The target is an antibiotic biosynthesis monooxygenase from Hyphomicrobiales.

Target sequence: MTEALEIVTFRLKPGKTAGFAAAFAAANEPVSDWLRRQPGFLSRHLAERGNSWIDVVRWQSREDAQAAAEKIMAEIGDYAAFQAIDPESIDMSHALVIASA

Starting antibody Fv, with the heavy and light chains each numbered sequentially: VH: EVQLVESGGGLVQPGKSLKLSCEASGFTFSNNGMHWVRQAPGRGLESVAYILDILAIIKYADAVKGRFTVSRDNAKNLLFLQMNILKSEDTAMYYCARTQNGRSYWGQGTMVTVSS VL: DIQMTQSPSSLPASLGDRVTINCQASQDISDLLNWYQQKPGKAPKLLIYYANNLADGVPSRFSGSGSGRDSSFTISSLESEDIGSYYCQQSDELPSTFGPGTKLEIK

Structure prediction before any mutation:
Amino acid sequence: MTEALEIVTFRLKPGKTAGFAAAFAAANEPVSDWLRRQPGFLSRHLAERGNSWIDVVRWQSREDAQAAAEKIMAEIGDYAAFQAIDPESIDMSHALVIASA
Amino acid sequence: EVQLVESGGGLVQPGKSLKLSCEASGFTFSNNGMHWVRQAPGRGLESVAYILDILAIIKYADAVKGRFTVSRDNAKNLLFLQMNILKSEDTAMYYCARTQNGRSYWGQGTMVTVSS
Amino acid sequence: DIQMTQSPSSLPASLGDRVTINCQASQDISDLLNWYQQKPGKAPKLLIYYANNLADGVPSRFSGSGSGRDSSFTISSLESEDIGSYYCQQSDELPSTFGPGTKLEIK
């Protein structure tokens, strides 16, 4: 199986994020715990990029990434980390890994 | 050069069905959520449906729940709205739209008339 | 769904006037509020996002303010091309909901 990257960019709700950036990192620990339990999860890097965030998750296969993406909102969509995100800002895609170093 | 083009509107009797399409170009269609928004003649804008299928996020306005279904075909860059059990209140111009990061893209709309 | 209201529903004004339109949400939506302009026979155009940010290409005579439940939209000096309807929209929860609109007319 070819590994896949899941690449998500988004913005936080600006009025609700005053002083929230540190809390957002903590709020993501339960999301990371859920992801670690998913078949094919390899690693996660959540980073701040200017006015936005980039979340890169490595999966053992695209199929594993898709399966997790299809159920994440039903299972943990009410977690605080998701409530902080501007839902219309989400950009999400999967890409096949052809090389690693 | 983002472009959205709706089609499939027309005159239909109450209780019947109609399927609308929206063809997208000029952007990577599959990455983002899409909206259906309607406007009855002489009235304001009303959200109908939203879909971000990669996350299984599908939302409907209360007025259309159980009757309308939004879907998409990412390989063909198509967004669909299946409208069942049409009522006179569903008469409107239907737009597909995408709003993200201070930019908003709308089609020119397709008119649906449900005559009672 | 979050209910949105606007006032006034109709606004006759003269060229050069300062125009203000108010919007209220049924719950706290923080700054997740957009303003759209719709000219007759055209699709809506985004003017303001996140309550007070101008969309690309929007003239500086347009502005927005507000947070929580209350927001406002202002045209500092009305021009003839500003005739049309104006809608607020919350984007805090899906489905995004619009206010009922304000029809701006030259008197």
């Amino acid at each position: 199986m070819t590994e896949a990257l899941e690449i998500v960019t988004f913005r936080l709700k600006p009025g609700k994020t005053a002083g929230f950036a540190a809390a957002f990192a903590a709020a993501n620990e339960p999301v990371s715990d859920w992801l670690r339990r998913q078949p094919g999860f390899l690693s996660r890097h959540l980073a701040e990029r200017g006015n936005s965030w980039i979340d890169v998750v490595r999966w053992q296969s695209r199929e594993d990434a898709q399966a997790a993406a299809e159920k994440i909102m039903a299972e943990i969509g009410d977690y605080a980390a998701f409530q902080a995100i501007d839902p219309e800002s989400i950009d999400m895609s999967h890409a096949l890994v052809i090389a690693s170093a | 050069e983002v472009q959205l083009v709706e089609s499939g509107g027309g005159l239909v009797q109450p209780g019947k069905s109609l399927k609308l399409s929206c063809e997208a170009s000029g952007f990577t269609f599959s990455n983002n959520g899409m909206h259906w928004v309607r406007q009855a003649p002489g009235r304001g804008l009303e959200s109908v449906a939203y879909i971000l299928d990669i996350l299984a996020i599908i939302k409907y306005a209360d007025a259309v729940k159980g009757r309308f279904t939004v879907s998409r075909d990412n390989a063909k860059n198509l967004l669909f709205l299946q409208m069942n059990i049409l009522k006179s209140e569903d008469t409107a111009m239907y737009y597909c739209a995408r709003t993200q990061n201070g930019r908003s893209y709308w089609g020119q709309g397709t008119m649906v008339t449900v005559s009672s | 769904d979050i209910q949105m209201t606007q006032s006034p529903s109709s606004l006759p004004a003269s060229l050069g006037d300062r125009v203000t339109i108010n919007c209220q949400a049924s719950q706290d939506i923080s700054d997740l509020l957009n303003w759209y302009q719709q000219k007759p026979g055209k699709a809506p155009k985004l003017l303001i996002y996140y309550a007070n940010n101008l969309a690309d290409g929007v003239p500086s005579r347009f502005s927005g303010s507000g947070s929580g439940r209350d927001s406002s939209f202002t045209i500092s000096s009305l021009e003839s091309e500003d005739i049309g309807s104006y809608y607020c929209q919350q984007s805090d929860e899906l489905p995004s909901t619009f206010g009922p609109g304000t029809k701006l007319e030259i008197k």

All structures and binding effects described here are predicted by computation rather than measured.

As a variant of the starting design, heavy I54F is predicted to be a much weaker binder. The isoleucine, in CDR-H2, rests against target M92 and H94, whereas phenylalanine keeps only M92. Heavy N31, L55 and A56 also lose their packing against target D91, M73 and E70, respectively, suggesting that the rigid ring displaces its neighbours.

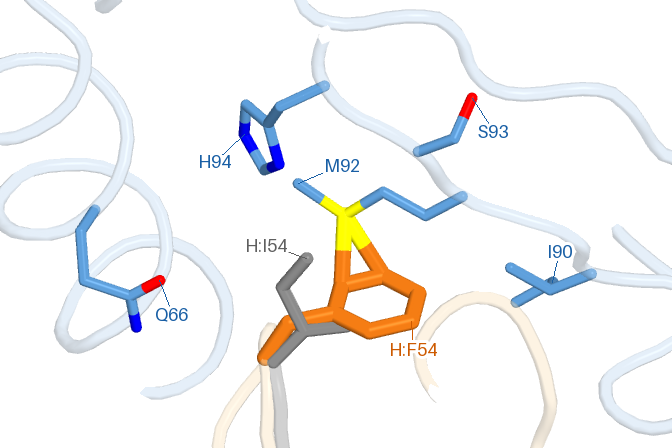
Heavy I54F near target M92, S93 and H94, with the old side chain in gray, the new one in orange and target residues in blue. Throughout, dashed lines are the polar contacts of just the one model drawn; a bond that most other predictions lack is treated as absent in the text.

After heavy I57K, the predicted affinity is far lower. This CDR-H2 isoleucine lies against target M73, a hydrophobic contact that a charged side chain probably replaces poorly. The candidate has no reliable pose, so the explanation is tentative.

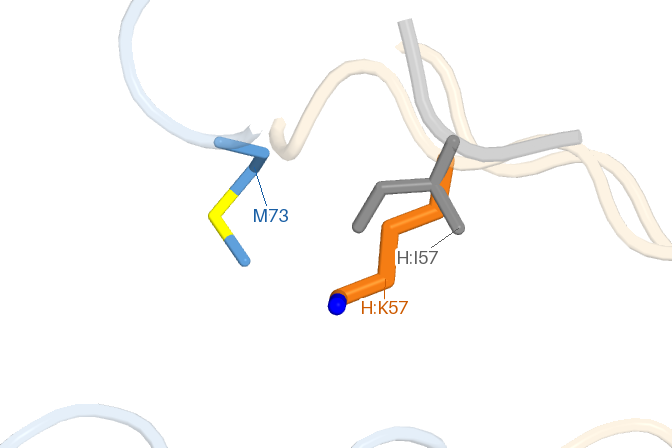
Heavy I57K beside target M73, with the variant laid onto the earlier design's pose.

Light S30G stabilizes the modelled complex. The serine, in CDR-L1, sits against target G15 and K16, while glycine only grazes the P14 to K16 stretch. Its neighbours gain, however: light D28 forms a backbone hydrogen bond to target K16, and the backbone of light D31 bonds to that of target P14. Removing the side chain plausibly lets the loops settle closer together. This candidate becomes the current lead.

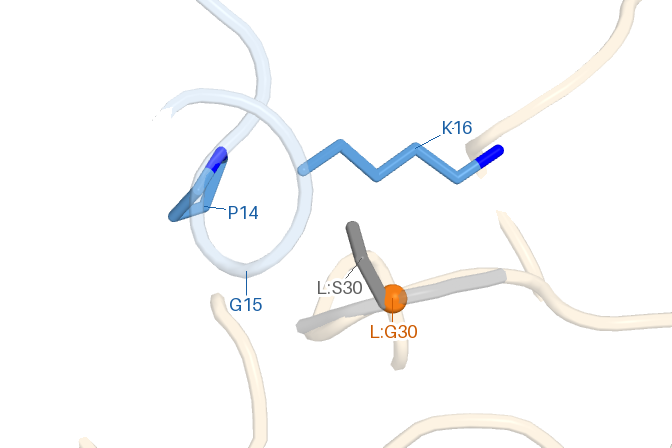
Light S30G beside target P14, G15 and K16.

With heavy A56P included, the binder is expected to fall far short of the current lead. Alanine contacts target E70, but proline only skims A69, E70 and M73 on that helix. Heavy N31 loses its backbone bond with target M92, heavy N32 its hydrogen bond to target D91, and heavy I54 its contact with target H94. Proline's constrained backbone may reshape CDR-H2 and disturb the adjacent CDR-H1.

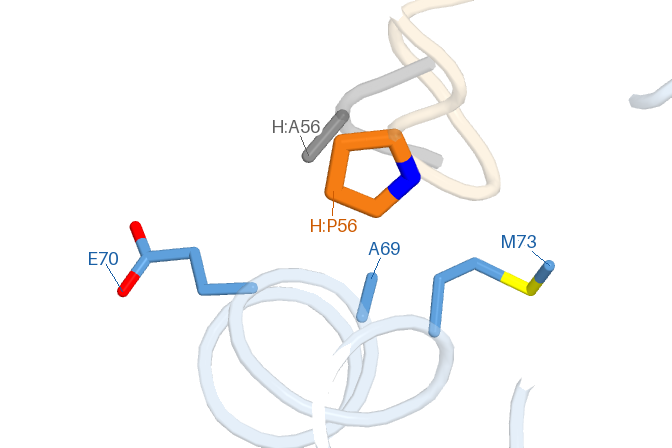
Heavy A56P beside target A69, E70 and M73.

With light S96Y, predicted binding weakens sharply. The small hydroxyl side chain in CDR-L3 hydrogen-bonds to target E88. Tyrosine carries its hydroxyl much farther out and may not fit, although the variant's placement is too uncertain to confirm this.

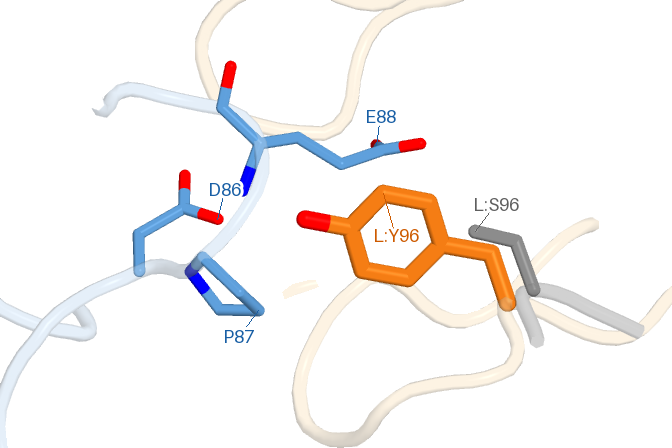
Light S96Y near target D86, P87 and E88, with the variant laid onto the earlier design's pose.

Relative to the current lead, heavy N31L is a much weaker binder in the prediction. This CDR-H1 asparagine hydrogen-bonds to target D91, packs against target M92 and pairs with its backbone. Leucine is similar in size but cannot make the side-chain bond, which may explain the loss. No dependable pose emerges for it.

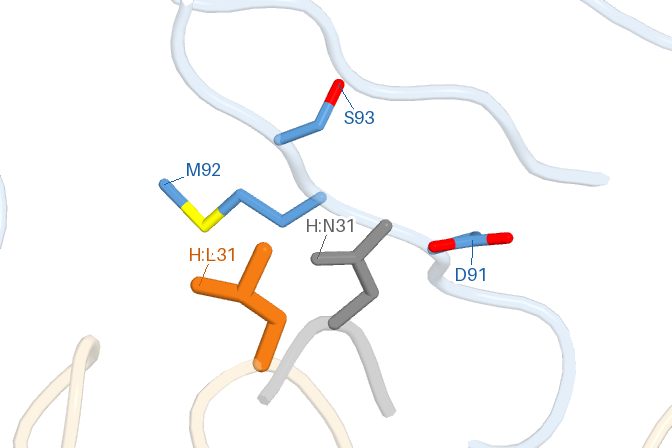
Heavy N31L near target D91, M92 and S93.

After light D92Q, the computed affinity is much lower. The aspartate, in CDR-L3, forms salt bridges with target K13 and K16 and a backbone hydrogen bond to K13. Neutral glutamine scarcely reaches K13, and the bonds from light D28 and D31 to the target disappear. The negative charge appears to secure this lysine-bearing loop.

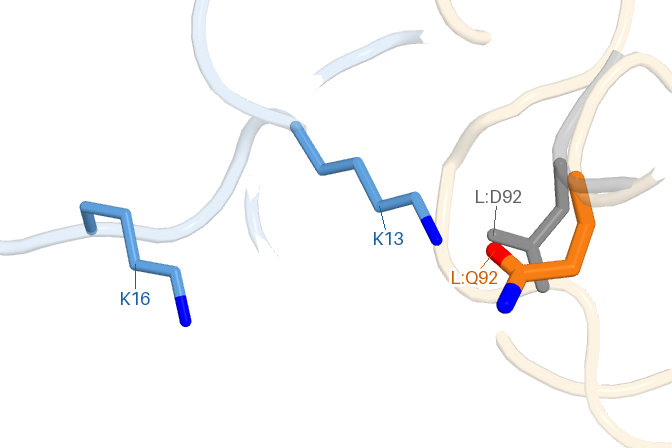
Light D92Q beside target K13 and K16.

Heavy N31W strongly destabilizes the predicted complex. Tryptophan gives up the asparagine's hydrogen bonds and lies against target A69, E70 and M92. The surroundings rearrange: heavy N32 trades target D91 for the M92 backbone, heavy L52 moves from target I90 to P87, and heavy H35 loses its packing on target E88. The new contacts, including heavy T28 against target S93, seem a poor exchange for the original polar fit.

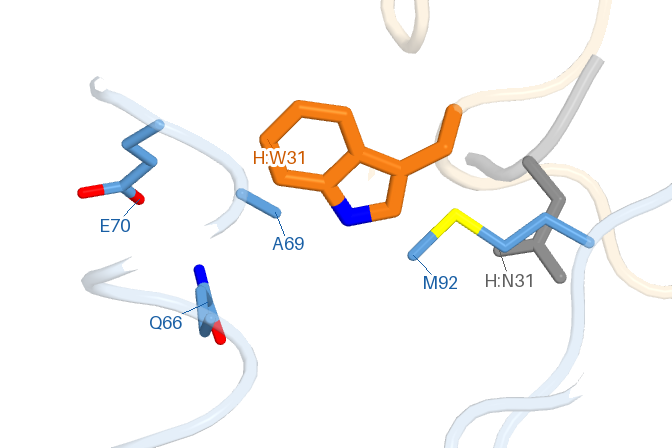
Heavy N31W near target Q66, A69, E70 and M92, with the old binder laid onto the new pose.

A binder carrying light D28V is predicted to underperform the current lead by a wide margin. The aspartate's link to target K16 is a backbone hydrogen bond, which valine could in principle keep. Altered loop shape or the loss of negative charge near the lysine may be responsible, but without a trustworthy pose the cause remains open.

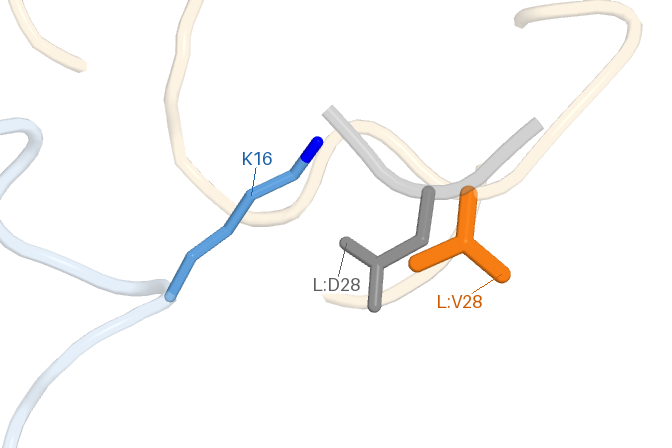
Light D28V beside target K16.

With light D92E, modelled binding weakens. Glutamate preserves the salt bridges to target K13 and K16 and packs against K13, yet the backbone bond to K13 is lost, along with the bonds from light D28 and D31. The penalty is smaller than for glutamine, suggesting that charge matters most and that aspartate's shorter reach sets the better spacing.

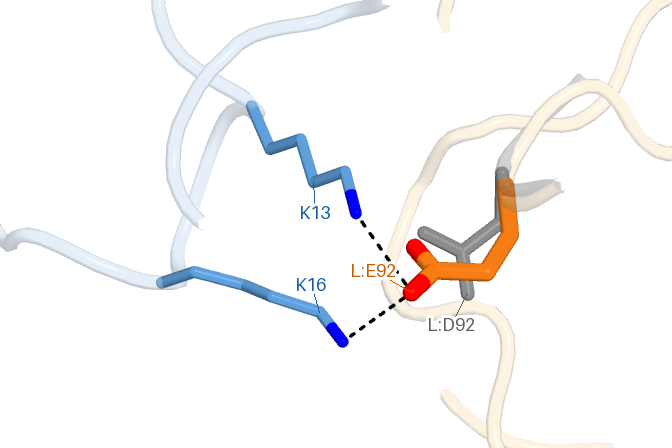
Light D92E beside target K13 and K16.

As a variant of the current lead, heavy N31Y is predicted to bind far more weakly. Tyrosine still contacts target M92 but makes neither the bond to D91 nor the backbone pairing. Heavy N32 also releases target D91, heavy A56 leaves target E70, and light D31 loses its bond to target P14. Taken with leucine and tryptophan, this points to a need for a compact polar side chain.

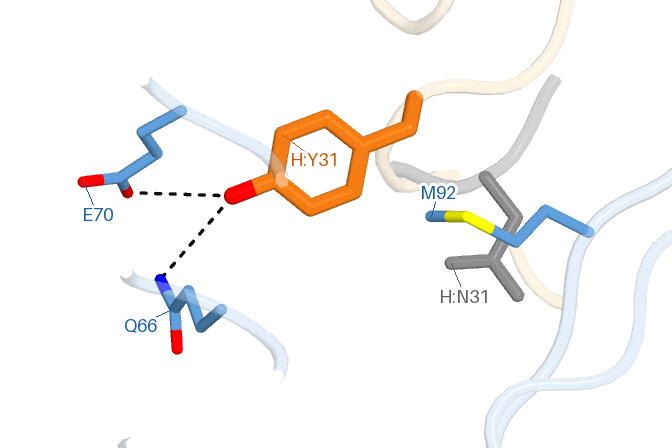
Heavy N31Y near target Q66, E70 and M92, with the old binder laid onto the new pose.

After heavy L55R, the expected affinity drops steeply. Leucine occupies a hydrophobic patch formed by target M73, I90 and M92, while arginine lies against the polar Q66 and E70 instead. Heavy N31 and I54 both lose their packing on target M92, and I54 also leaves target H94. The patch probably cannot accommodate the charge.

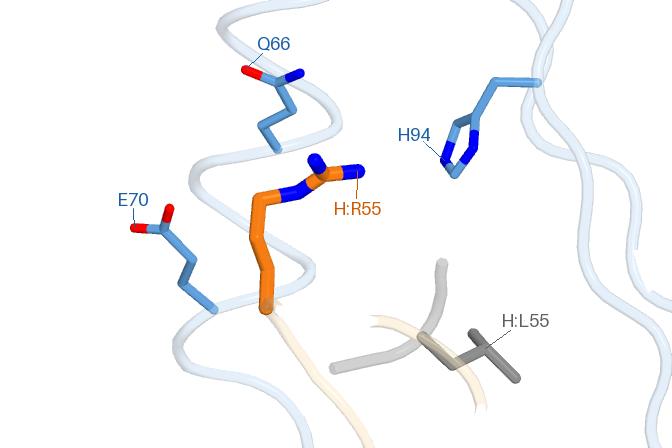
Heavy L55R near target Q66, E70 and H94, with the old binder laid onto the new pose.

Light I29R leaves the predicted stability of the complex essentially unchanged. This CDR-L1 isoleucine only brushes target K16, and arginine finds no consistent partner. The backbone bonds from light D28, D31 and D92 to the target are lost, so the contacts do not explain the neutral result, and these bonds may not be decisive in themselves. The substitution is not carried forward.

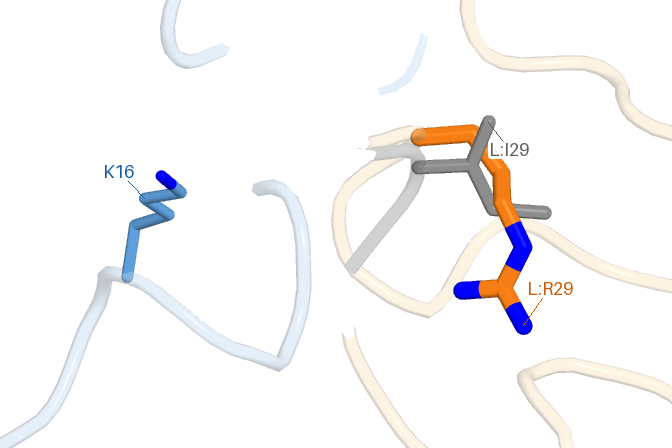
Light I29R beside target K16.

With light D92F included, the binder is predicted to trail the current lead badly. Phenylalanine cannot form the aspartate's salt bridges with target K13 and K16, and it adds bulk at a charged site. This agrees with the glutamine result, though the model cannot place the candidate with confidence.

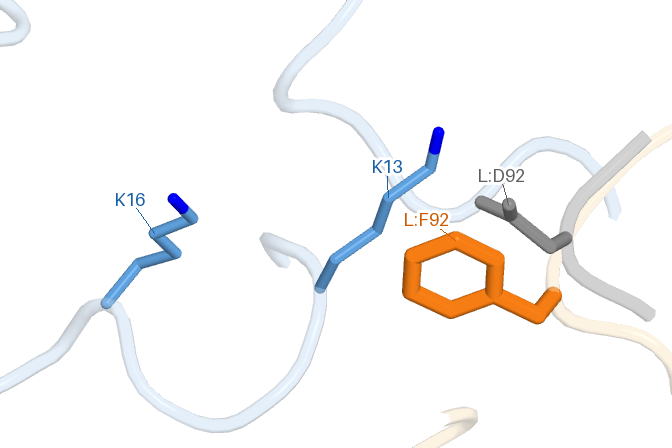
Light D92F beside target K13 and K16.

With heavy I54K, predicted binding improves. Lysine gives up the isoleucine's contact with target H94, but keeps the packing against target M92 and adds a hydrogen bond to its backbone. Unlike phenylalanine, it offers a flexible hydrocarbon stem with a donor at the tip, which appears to suit this strand. The candidate, which also carries light S30G, becomes the current lead.

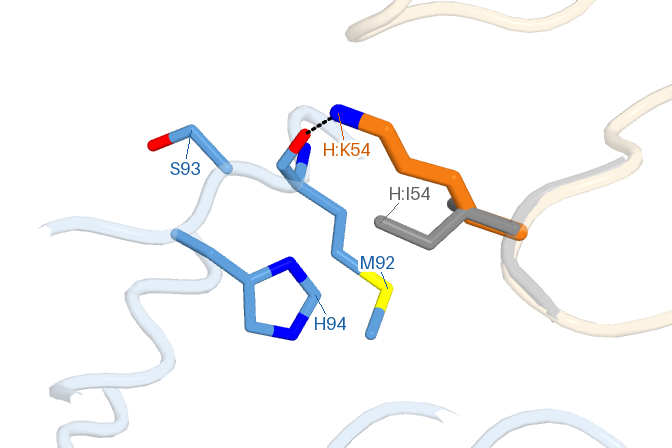
Heavy I54K near target M92, S93 and H94.

Compared with the current lead, heavy T99L is predicted to be an about equally effective binder. Threonine and leucine alike make only marginal contact with target E88 from CDR-H3. Heavy N31 gains packing against target S93 while heavy Q100 loses its hydrogen bond to the backbone of target S89, and these changes may offset each other. Threonine is retained.

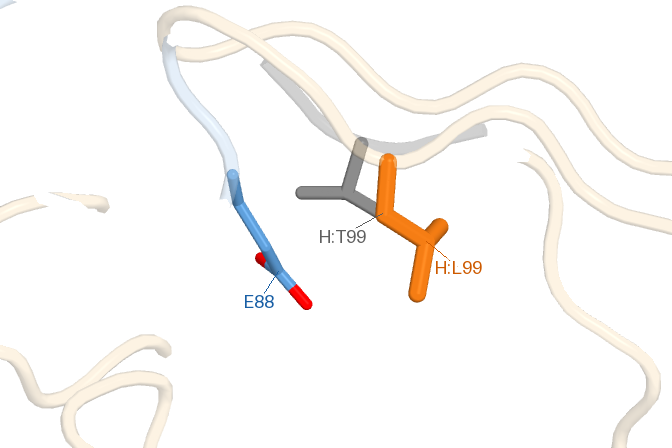
Heavy T99L beside target E88.

After light D92L, the modelled affinity is far lower. Leucine makes only glancing contact with target K13, losing the salt bridges, the backbone bond and the packing against target K16. The bonds from light D28 and D31 vanish too. Since leucine is close to aspartate in shape, the missing carboxylate is the likely cause.

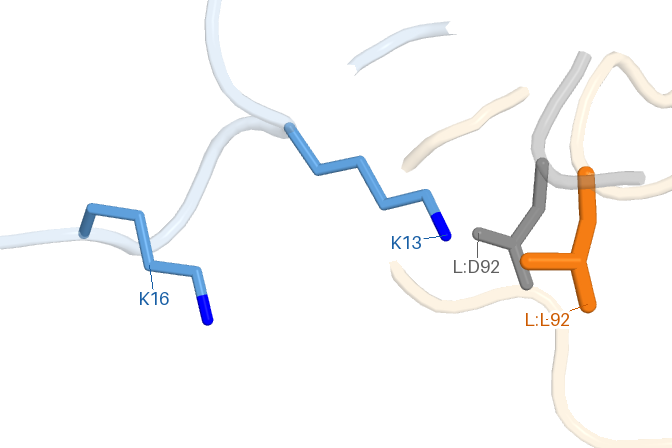
Light D92L beside target K13 and K16.

Light L32E destabilizes the computed complex. The CDR-L1 leucine nestles among target K13, P14, K16 and D86. Glutamate keeps only K13 and brings its charge close to D86, where repulsion probably outweighs any attraction to the lysines. Heavy N101 gains contact with target R11 as light Y50 loses it, and the bonds from light D28 and D31 are lost.

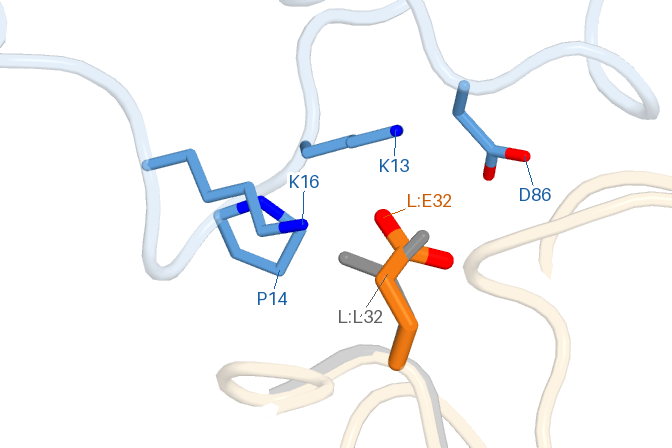
Light L32E among target K13, P14, K16 and D86.

The best design overall combines light S30G with heavy I54K and is predicted, with a confidently modelled interface, to bind far better than the starting antibody.

Final sequence: VH: EVQLVESGGGLVQPGKSLKLSCEASGFTFSNNGMHWVRQAPGRGLESVAYILDKLAIIKYADAVKGRFTVSRDNAKNLLFLQMNILKSEDTAMYYCARTQNGRSYWGQGTMVTVSS VL: DIQMTQSPSSLPASLGDRVTINCQASQDIGDLLNWYQQKPGKAPKLLIYYANNLADGVPSRFSGSGSGRDSSFTISSLESEDIGSYYCQQSDELPSTFGPGTKLEIK

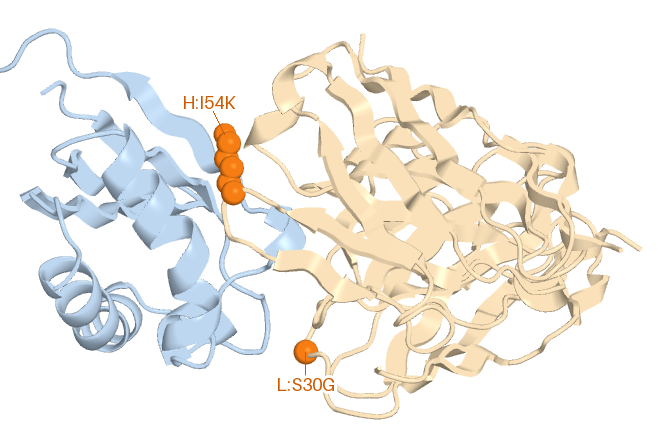
The whole final complex, with the target in pale blue, the binder in pale orange and the side chains that differ from the start as orange spheres.

On the light chain, the predictions favor aspartate at position 92 to pair with target K13 and K16, and glycine at 30 to let CDR-L1 approach the same loop. They also favor keeping aspartate at light 28, hydrophobic leucine at light 32 and a small hydrogen-bonding serine at light 96, facing target E88. Light Y50, against target R11, P14 and D86, and heavy H35, bonded to target E88, contribute contacts but are not tested by substitution.

On the heavy chain, the predictions favor asparagine at 31 against target D91 and M92, a flexible donor such as lysine at 54 for the M92 backbone, and aliphatic residues at 55 and 57 for the hydrophobic surface around target M73, I90 and M92. They disfavor aromatic rings at heavy 31 and 54 or light 92 and 96, proline at heavy 56, positive charge at heavy 55 and 57, an uncharged residue at light 92, and negative charge at light 32 beside target D86.